Engineer: What surface of the target does the binder cover?

Analyst: A largely hydrophobic patch where helices lie beside beta strands, on a eukaryotic prolyl 4-hydroxylase alpha subunit Fe(2+) 2OG dioxygenase domain-containing protein. All structures and binding effects here are computed estimates, presumably reasonable but not measured.

Engineer: The target sequence is: MGPHLRGVVHAMQSPPFLAFLEALTGISPLIVDPTLFGAGLHQILRNGSLQIHADFNSHRQLRLERRVNVFLFLNHDWDDAWGGELELWNRPMTQCEARIAPVRNRLVVFSSTDYSYHGHADPLACPPHRSRRSIAMYYYTRDRPQWEM

The starting minibinder, of 93 residues, is: NIEFVVRTKNGFILRFTYDPEAPNAARIQVDDEDDDEEDVEILLNLIFRIGEAYDKLKEEEGEELEGLNPPEFLKKFAKAIAGGFDDEFEEEE

Here is the predicted structure of the unmutated complex.
């Protein structure tokens, strides 16, 4: 990963950006995992796919619950025929609620609170020298002990 | 879909999209007139502008931002990032 992409990841952890996400989603206070577990630059090659799934939604060691997901897509000149749309599915997995093409400079914010599942089910049909690239960032809230609820 | 398209004074075209059928999902598309390999610099600028625009909006609107649903918030935010409320005269909705 080049130093410029590292800068983008760092900026996505900044207090002003977190405040924006809190206002947009109504979820606060958002906490960034300093280890960036599962976060950062992701790349999916030709014929690759990401099964529709609910995210790994807790850091039990850190007592954090994943609440907000942000994907920033990096793919210039992405062809619709190549597939790779981000799919957001309802909790029962009966309806795809959104299909979002992974085009460059597109930032997608969505919440795990509504139990949405996501992925791109069909294998990528991009040329061998292309890939589907994104920056994924995850934001958490502190898990409340049950006796405090 | 609910969509707001704004052009900033610095030459970016921002497209804010909220889909009521996919609650808690929002999309922000940034286009630059130059389609070159400087995407990282454009993205850094976008991320910092988002933060700065929100700080300004919060200072100007205060607690009136609380309780807004995502489309209402995105509408106010889109106007703020487009260069403040002065651009409201020129926008087509």
């Amino acid at each position: 990963m080049g130093p410029h992409l590292r800068g983008v990841v760092h900026a996505m952890q900044s207090p002003p950006f977190l405040a924006f996400l809190e206002a947009l989603t109504g979820i606060s206070p958002l906490i960034v995992d300093p280890t960036l577990f599962g976060a950062g630059l992701h790349q999916i090659l030709r014929n690759g796919s990401l099964q529709i799934h609910a995210d790994f939604n807790s850091h039990r060691q850190l007592r954090l619950e994943r609440r907000v997901n942000v994907f920033l897509f990096l793919n210039h000149d992405w062809d619709d025929a190549w597939g790779g749309e981000l799919e957001l599915w309802n909790r029962p997995m009966t309806q795809c609620e959104a299909r979002i093409a992974p085009v460059r400079n597109r930032l997608v914010v969505f919440s795990s609170t509504d139990y949405s599942y996501h992925g791109h089910a069909d294998p990528l049909a991009c040329p061998p020298h292309r890939s589907r690239r994104s920056i994924a960032m995850y934001y958490y809230t502190r898990d409340r002990p049950q006796w405090e609820m | 879909n609910i969509e707001f398209v704004v052009r900033t004074k610095n030459g970016f075209i921002l497209r804010f999209t909220y889909d009521p059928e996919a609650p808690n999902a929002a999309r922000i598309q940034v286009d630059d007139e130059d389609d070159d390999e400087e995407d990282v610099e454009i993205l850094l600028n976008l991320i910092f502008r988002i933060g700065e625009a929100y700080d300004k909006l919060k200072e100007e609107e205060g607690e009136e931002l609380e309780g807004l649903n995502p489309p209402e918030f995105l509408k106010k935010f889109a106007k703020a990032i487009a260069g403040g409320f002065d651009d409201e005269f020129e926008e087509e909705e």

Each mutant changes the parent sequence, meaning the best binder so far. Does Asp35Pro show enhanced affinity over it?

Analyst: No, predicted affinity is diminished. Proline removes a charge and restricts a binder loop, but neither the starting design nor the mutant docks convincingly, so contacts cannot explain the loss.

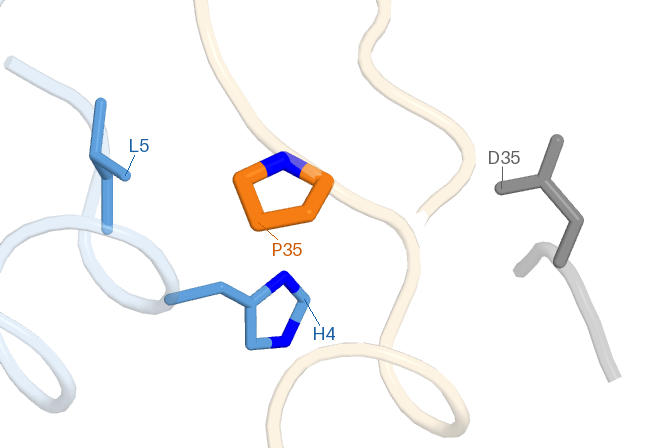
Asp35Pro near target His4 and Leu5, with the parent overlaid on the mutant pose, the old side chain gray, the new orange and target residues blue. Here and below, any dashes link polar atoms that lie close in one sampled model; only those that persist from model to model count as bonds in the text.

Engineer: Is binding worse or better with Leu74Val?

Analyst: Worse, as modelled, and the placement stays uncertain. Valine is shorter and less suited to helices, which might unsettle the binder's second helix.

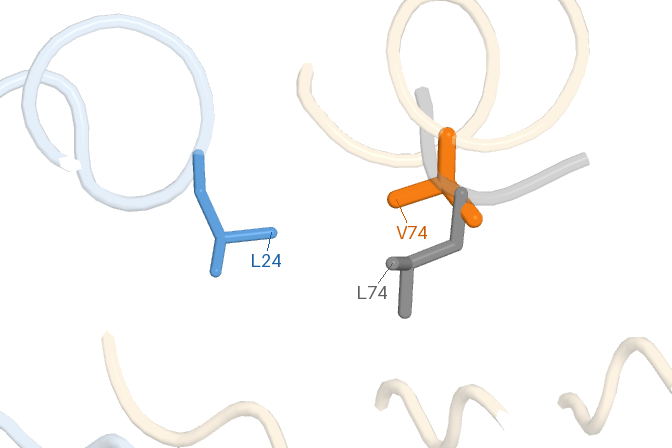
Leu74Val beside target Leu24.

Engineer: Does Ile28Tyr leave binding unchanged?

Analyst: No, predicted binding goes down. A bulky aromatic ring replaces a branched aliphatic side chain in the binder's third strand, with no reliable pose to show why that hurts.

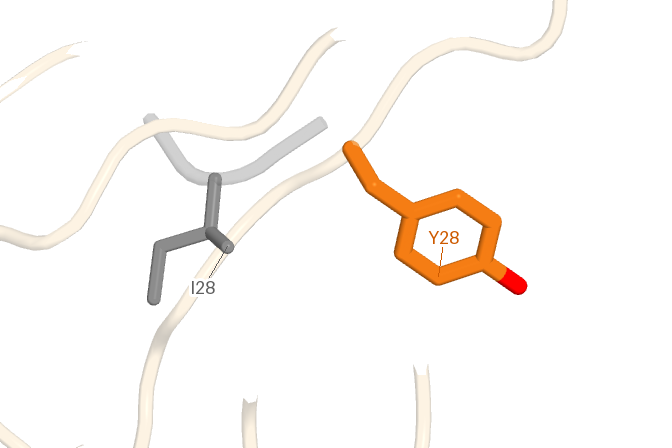
Ile28Tyr, with the parent overlaid on the mutant pose and no target residue nearby.

Engineer: Does Ala25Asn with Ile47Val improve binding, or is it a liability?

Analyst: It's a predicted liability. The third strand gains a polar group and the first helix loses some hydrophobic bulk. Docking remains unresolved, and either mutation could be responsible.

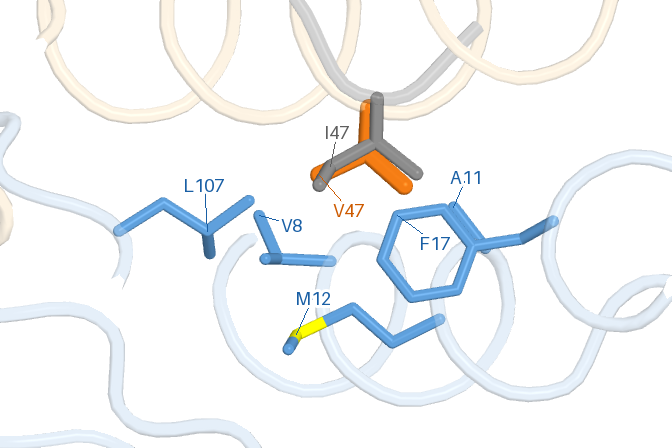
Ile47Val among target Val8, Ala11, Met12, Phe17 and Leu107.

Engineer: What's the binding verdict on Asp35Asn with Phe77Arg?

Analyst: Unfavorable: weaker binding is expected. A loop loses a charge while the second helix trades an aromatic ring for one. There are no trustworthy contacts to interpret.

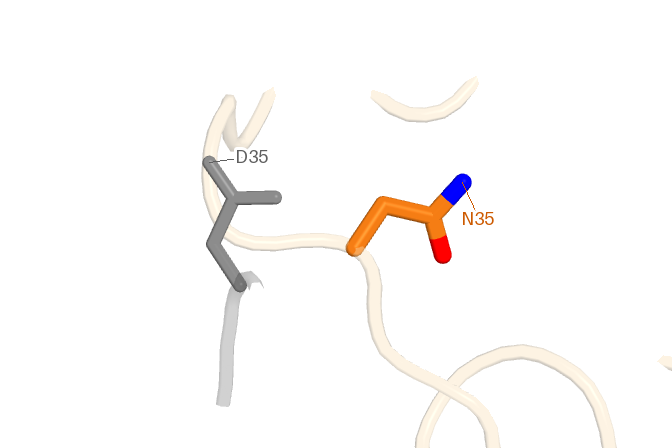
Asp35Asn, with the parent overlaid on the mutant pose and no target residue in range.

Engineer: After Arg27Lys and Gly51Asp, does the binder attach better?

Analyst: No, about as before in the prediction, and still without a settled position. The third strand keeps its positive charge, and the first helix gains an acid. The parent sequence stays.

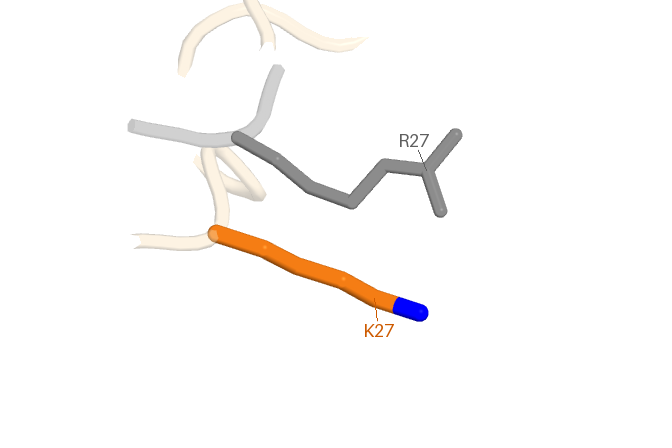
Arg27Lys, with the parent overlaid on the mutant pose and no target residue close by.

Engineer: Does Leu44Lys with Phe48Leu enhance affinity?

Analyst: No, computed affinity is diminished. The first helix gains a charge and loses a ring. Reduced hydrophobic surface may matter, though no dependable pose supports that inference.

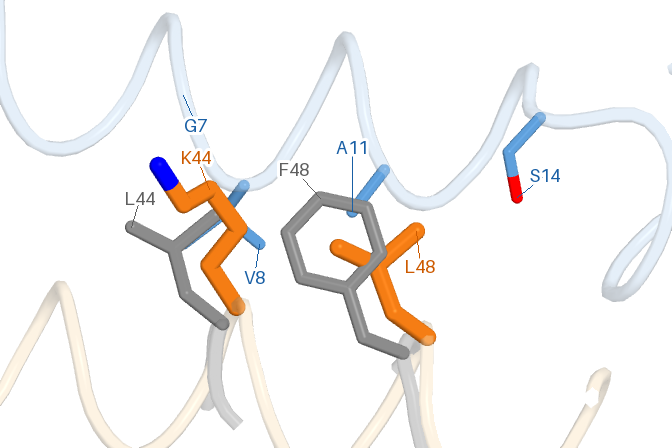
Leu44Lys and Phe48Leu near target Gly7, Val8, Ala11 and Ser14.

Engineer: Is binding worse or better with Glu21Asp and Phe77Glu?

Analyst: Predicted to be worse. One shortens an acidic loop residue, and the other makes an aromatic position in the second helix acidic. Placement is again too uncertain to give a cause.

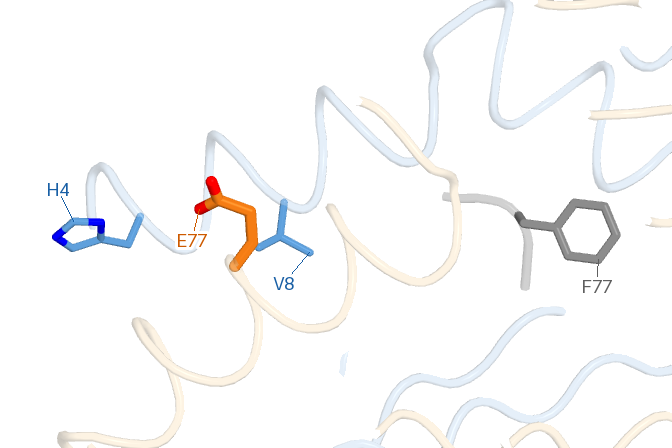
Phe77Glu near target His4 and Val8, with the parent overlaid on the mutant pose.

Engineer: Do Gln29Tyr and Phe77Tyr leave binding unchanged?

Analyst: No, modelled binding goes down. Tyrosines in the third strand and second helix yield no clear interface to examine. The starting design is still the parent sequence.

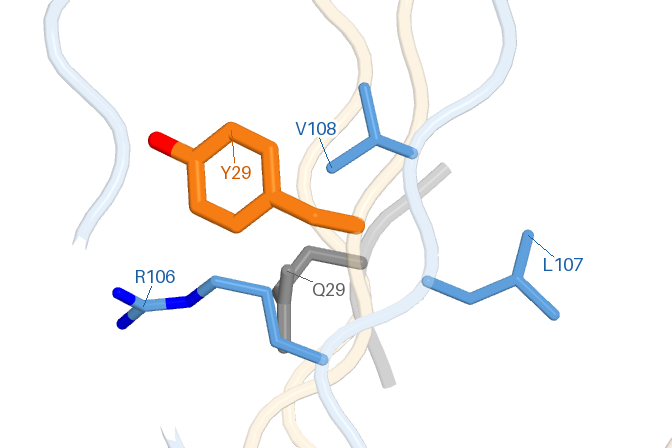
Gln29Tyr near target Arg106, Leu107 and Val108, with the parent overlaid on the mutant pose.

Engineer: Does Arg27Ile with Asp39Thr improve binding, or is it a liability?

Analyst: It improves predicted binding greatly, and a defined pose emerges. Binder Ile27, in the third strand, rests against target Ile100 and Arg106. Binder Thr39, in the first helix, hydrogen-bonds to target His76 and Arg104.

Isoleucine favors strands and would avoid the repulsion that arginine or lysine might meet beside target Arg106. That is plausible, but neither mutation is tested alone. Both enter the parent sequence.

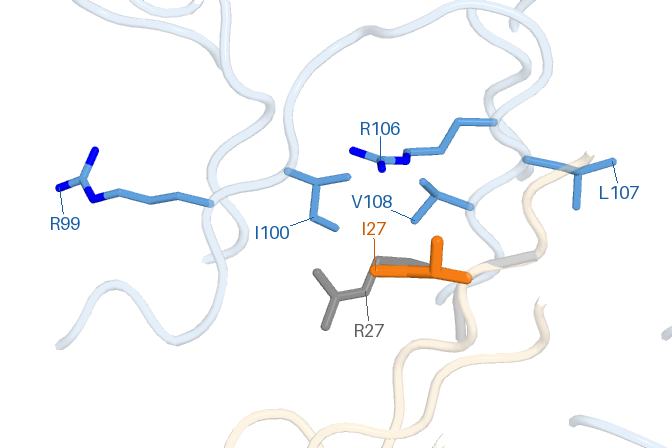
Arg27Ile among target Arg99, Ile100, Arg106, Leu107 and Val108.

Engineer: What's the verdict on Pro23His?

Analyst: Favorable: much stronger predicted binding. The binder's loop proline only grazes target Tyr115. Histidine nestles against target Leu88, Phe110 and Ser116 and hydrogen-bonds to the Trp89 backbone, while its own backbone bonds with that of target Ser111. A larger polar ring and a freer backbone probably allow this fit.

Elsewhere, binder Ala22 reaches target Glu97 and binder Ile27 reaches target Val108. The gains apparently outweigh binder Asn24 losing target Asp114, binder Ile28 losing target Phe20, and binder Glu21 approaching the like charge of target Glu97. His23 is carried forward.

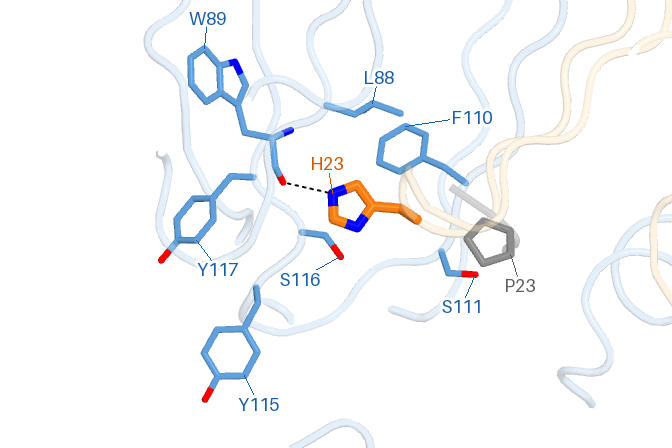
Pro23His near target Leu88, Trp89, Phe110, Ser111, Tyr115 and Ser116, with the parent overlaid on the mutant pose.

Engineer: After Gln29Glu, does the binder attach better?

Analyst: No, it is expected to attach less well. This third-strand glutamine hydrogen-bonds to target Arg106 and the backbone of target Arg104. Glutamate still lies against Arg106 but trades those bonds for a salt bridge, while binder Ile28 regains target Phe20. Glutamate cannot donate a hydrogen bond as the amide does, and the salt bridge may not repay that loss.

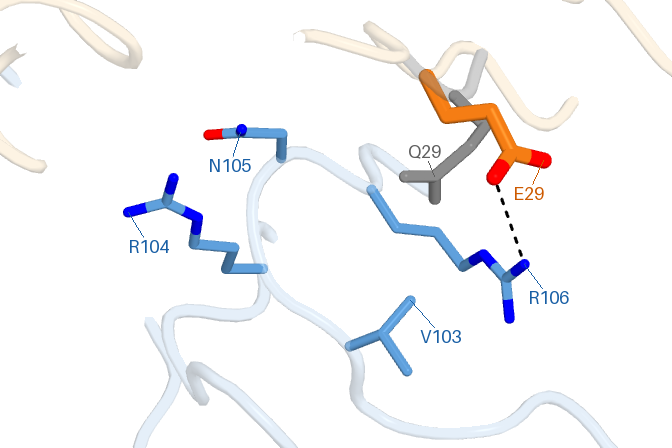
Gln29Glu beside target Val103, Arg104, Asn105 and Arg106.

Engineer: Does the mutant with Leu44Arg and Glu92Arg show enhanced affinity?

Analyst: No, predicted affinity is diminished. Binder position 44, in the first helix, touches target Val8 as either residue, while loop position 92 has no lasting contact either way. Binder His23 loses target Leu88 but gains a hydrogen bond to target Ser111, and binder Ile28 picks up target Phe20. A charge against nonpolar Val8 is a likely cost, though the pair does not isolate it.

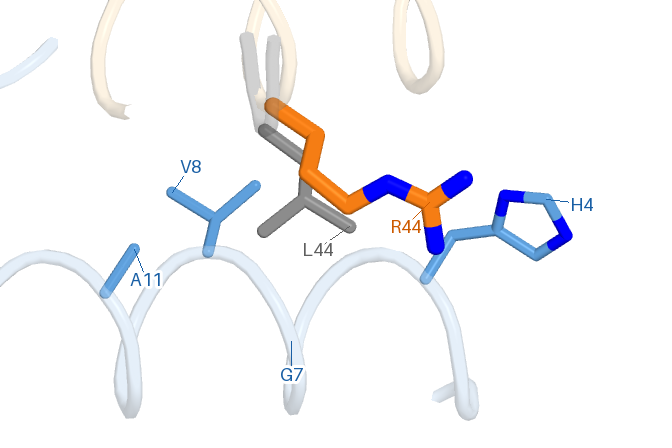
Leu44Arg near target His4, Gly7, Val8 and Ala11.

Engineer: Is binding worse or better with Gln29Asp and Val40Leu?

Analyst: Better, as computed. In the first helix, binder Val40 contacts target His4 and Leu5, whereas the longer leucine contacts target His4 and Leu74. Binder Asp29 stays against target Arg106, exchanging glutamine's hydrogen bonds for a salt bridge.

Binder Leu46 also gains target Leu107, and binder Glu21 no longer sits close to target Glu97. Binder His23 loses its backbone bond with target Ser111, and binder Ala26 loses target Leu24. Since glutamate makes the same exchange at position 29 and fares worse, the salt bridge alone is an unlikely explanation. Leucine's reach or aspartate's shorter length could matter. Both mutations are kept.

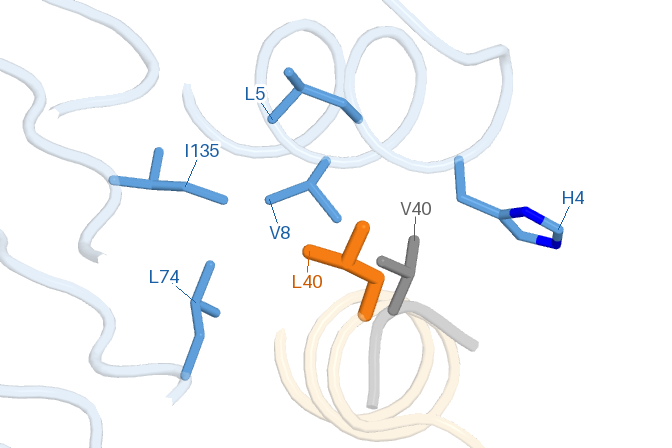
Val40Leu among target His4, Leu5, Val8, Leu74 and Ile135.

Engineer: Do Pro20Ala and Leu43Phe leave binding unchanged?

Analyst: No, predicted binding falls sharply. Binder loop position 20 makes no stable contact before or after. In the first helix, Leu43 fits against target Leu72 and Asn105, while phenylalanine keeps Leu72 and shifts to target Leu107.

Binder Thr39, Ile42 and Leu46 lose target Leu74, Asn105 and Leu107 respectively, although binder Ala26 and Leu40 gain target Leu24 and Val8. The ring may wedge the helix out of place, but the loop mutation could contribute.

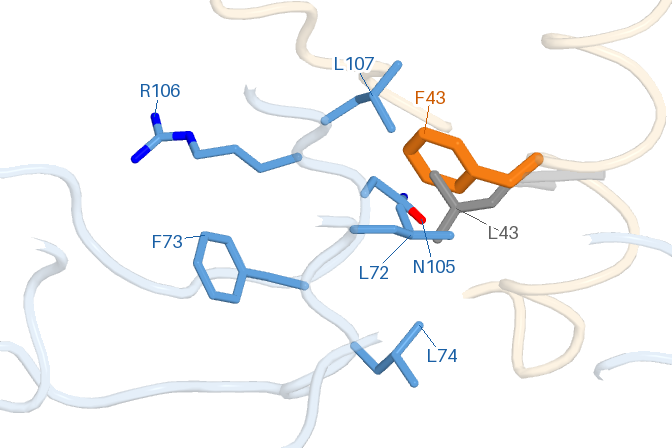
Leu43Phe among target Leu72, Phe73, Leu74, Asn105 and Leu107.

Engineer: Does Ala25Leu with Glu41Val improve binding, or is it a liability?

Analyst: It's a severe predicted liability, and the binder no longer docks reliably. In the parent sequence, third-strand Ala25 lightly brushes target Leu88, Val109 and Phe110, while first-helix Glu41 leans on target His4 and hydrogen-bonds to it. Leucine may be too large for that space, and valine's side chain cannot make that bond. Their effects cannot be separated.

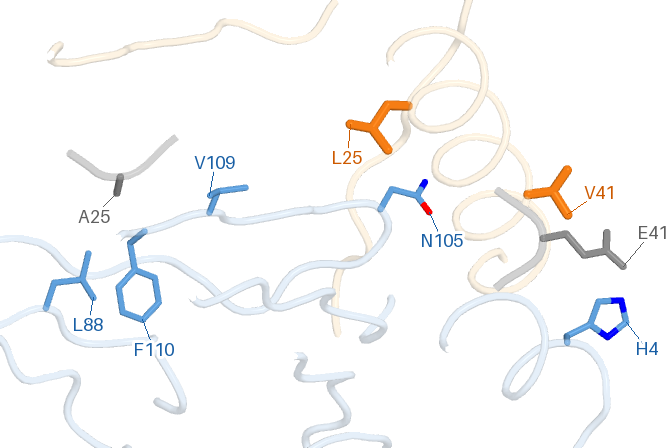
Ala25Leu and Glu41Val laid onto the parent's pose, near target His4, Leu88, Asn105, Val109 and Phe110.

Engineer: Which design is best overall?

Analyst: The one carrying Pro23His, Arg27Ile, Gln29Asp, Asp39Thr and Val40Leu, which has a confidently modelled interface and far better predicted binding than the start.

Its sequence is: NIEFVVRTKNGFILRFTYDPEAHNAAIIDVDDEDDDEETLEILLNLIFRIGEAYDKLKEEEGEELEGLNPPEFLKKFAKAIAGGFDDEFEEEE

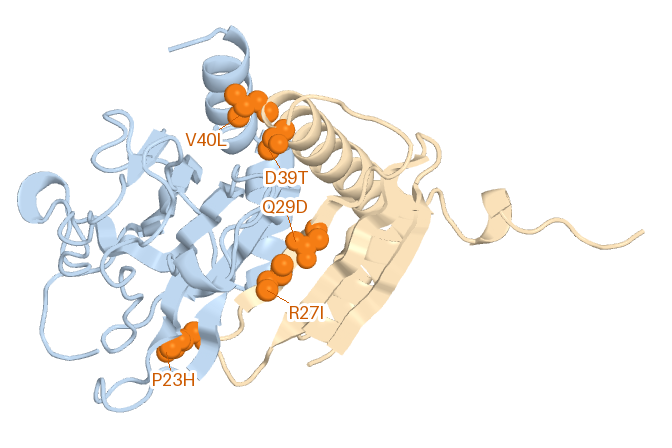
The final complex, with the target pale blue, the binder pale orange and side chains that differ from the start as orange spheres.

Engineer: What does this target want from a binder?

Analyst: The predictions favor a strand that pairs with the target's own, with binder Ala26, Ile28 and Val30 bonding backbone to backbone with target Val109, Leu107 and Asn105. Hydrophobic Ile27 on that strand covers target Ile100, Arg106 and Val108, and binder Asp29 pairs with Arg106. Histidine is favored over proline at binder position 23, although its partners shift and it finally rests on target Glu97.

They also favor a mostly aliphatic face on the first helix. Binder Thr39 and Leu40 meet target Leu74, binder Leu43 and Leu44 meet target Leu72 and Val8, and binder Ile47 and Ile50 meet target Phe17, with polar Glu41 bonding to target His4. Binder Tyr54, Phe73, Leu74 and Phe77 supply large side chains over the target helix bearing Phe20 and Leu24.

As single mutations, Asp35Pro, Leu74Val, Ile28Tyr and Gln29Glu are disfavored. Paired mutations suggest, less firmly, avoiding charge at binder positions 44 and 77, added bulk at 25 and 43, and loss of the hydrogen-bonding side chain at 41.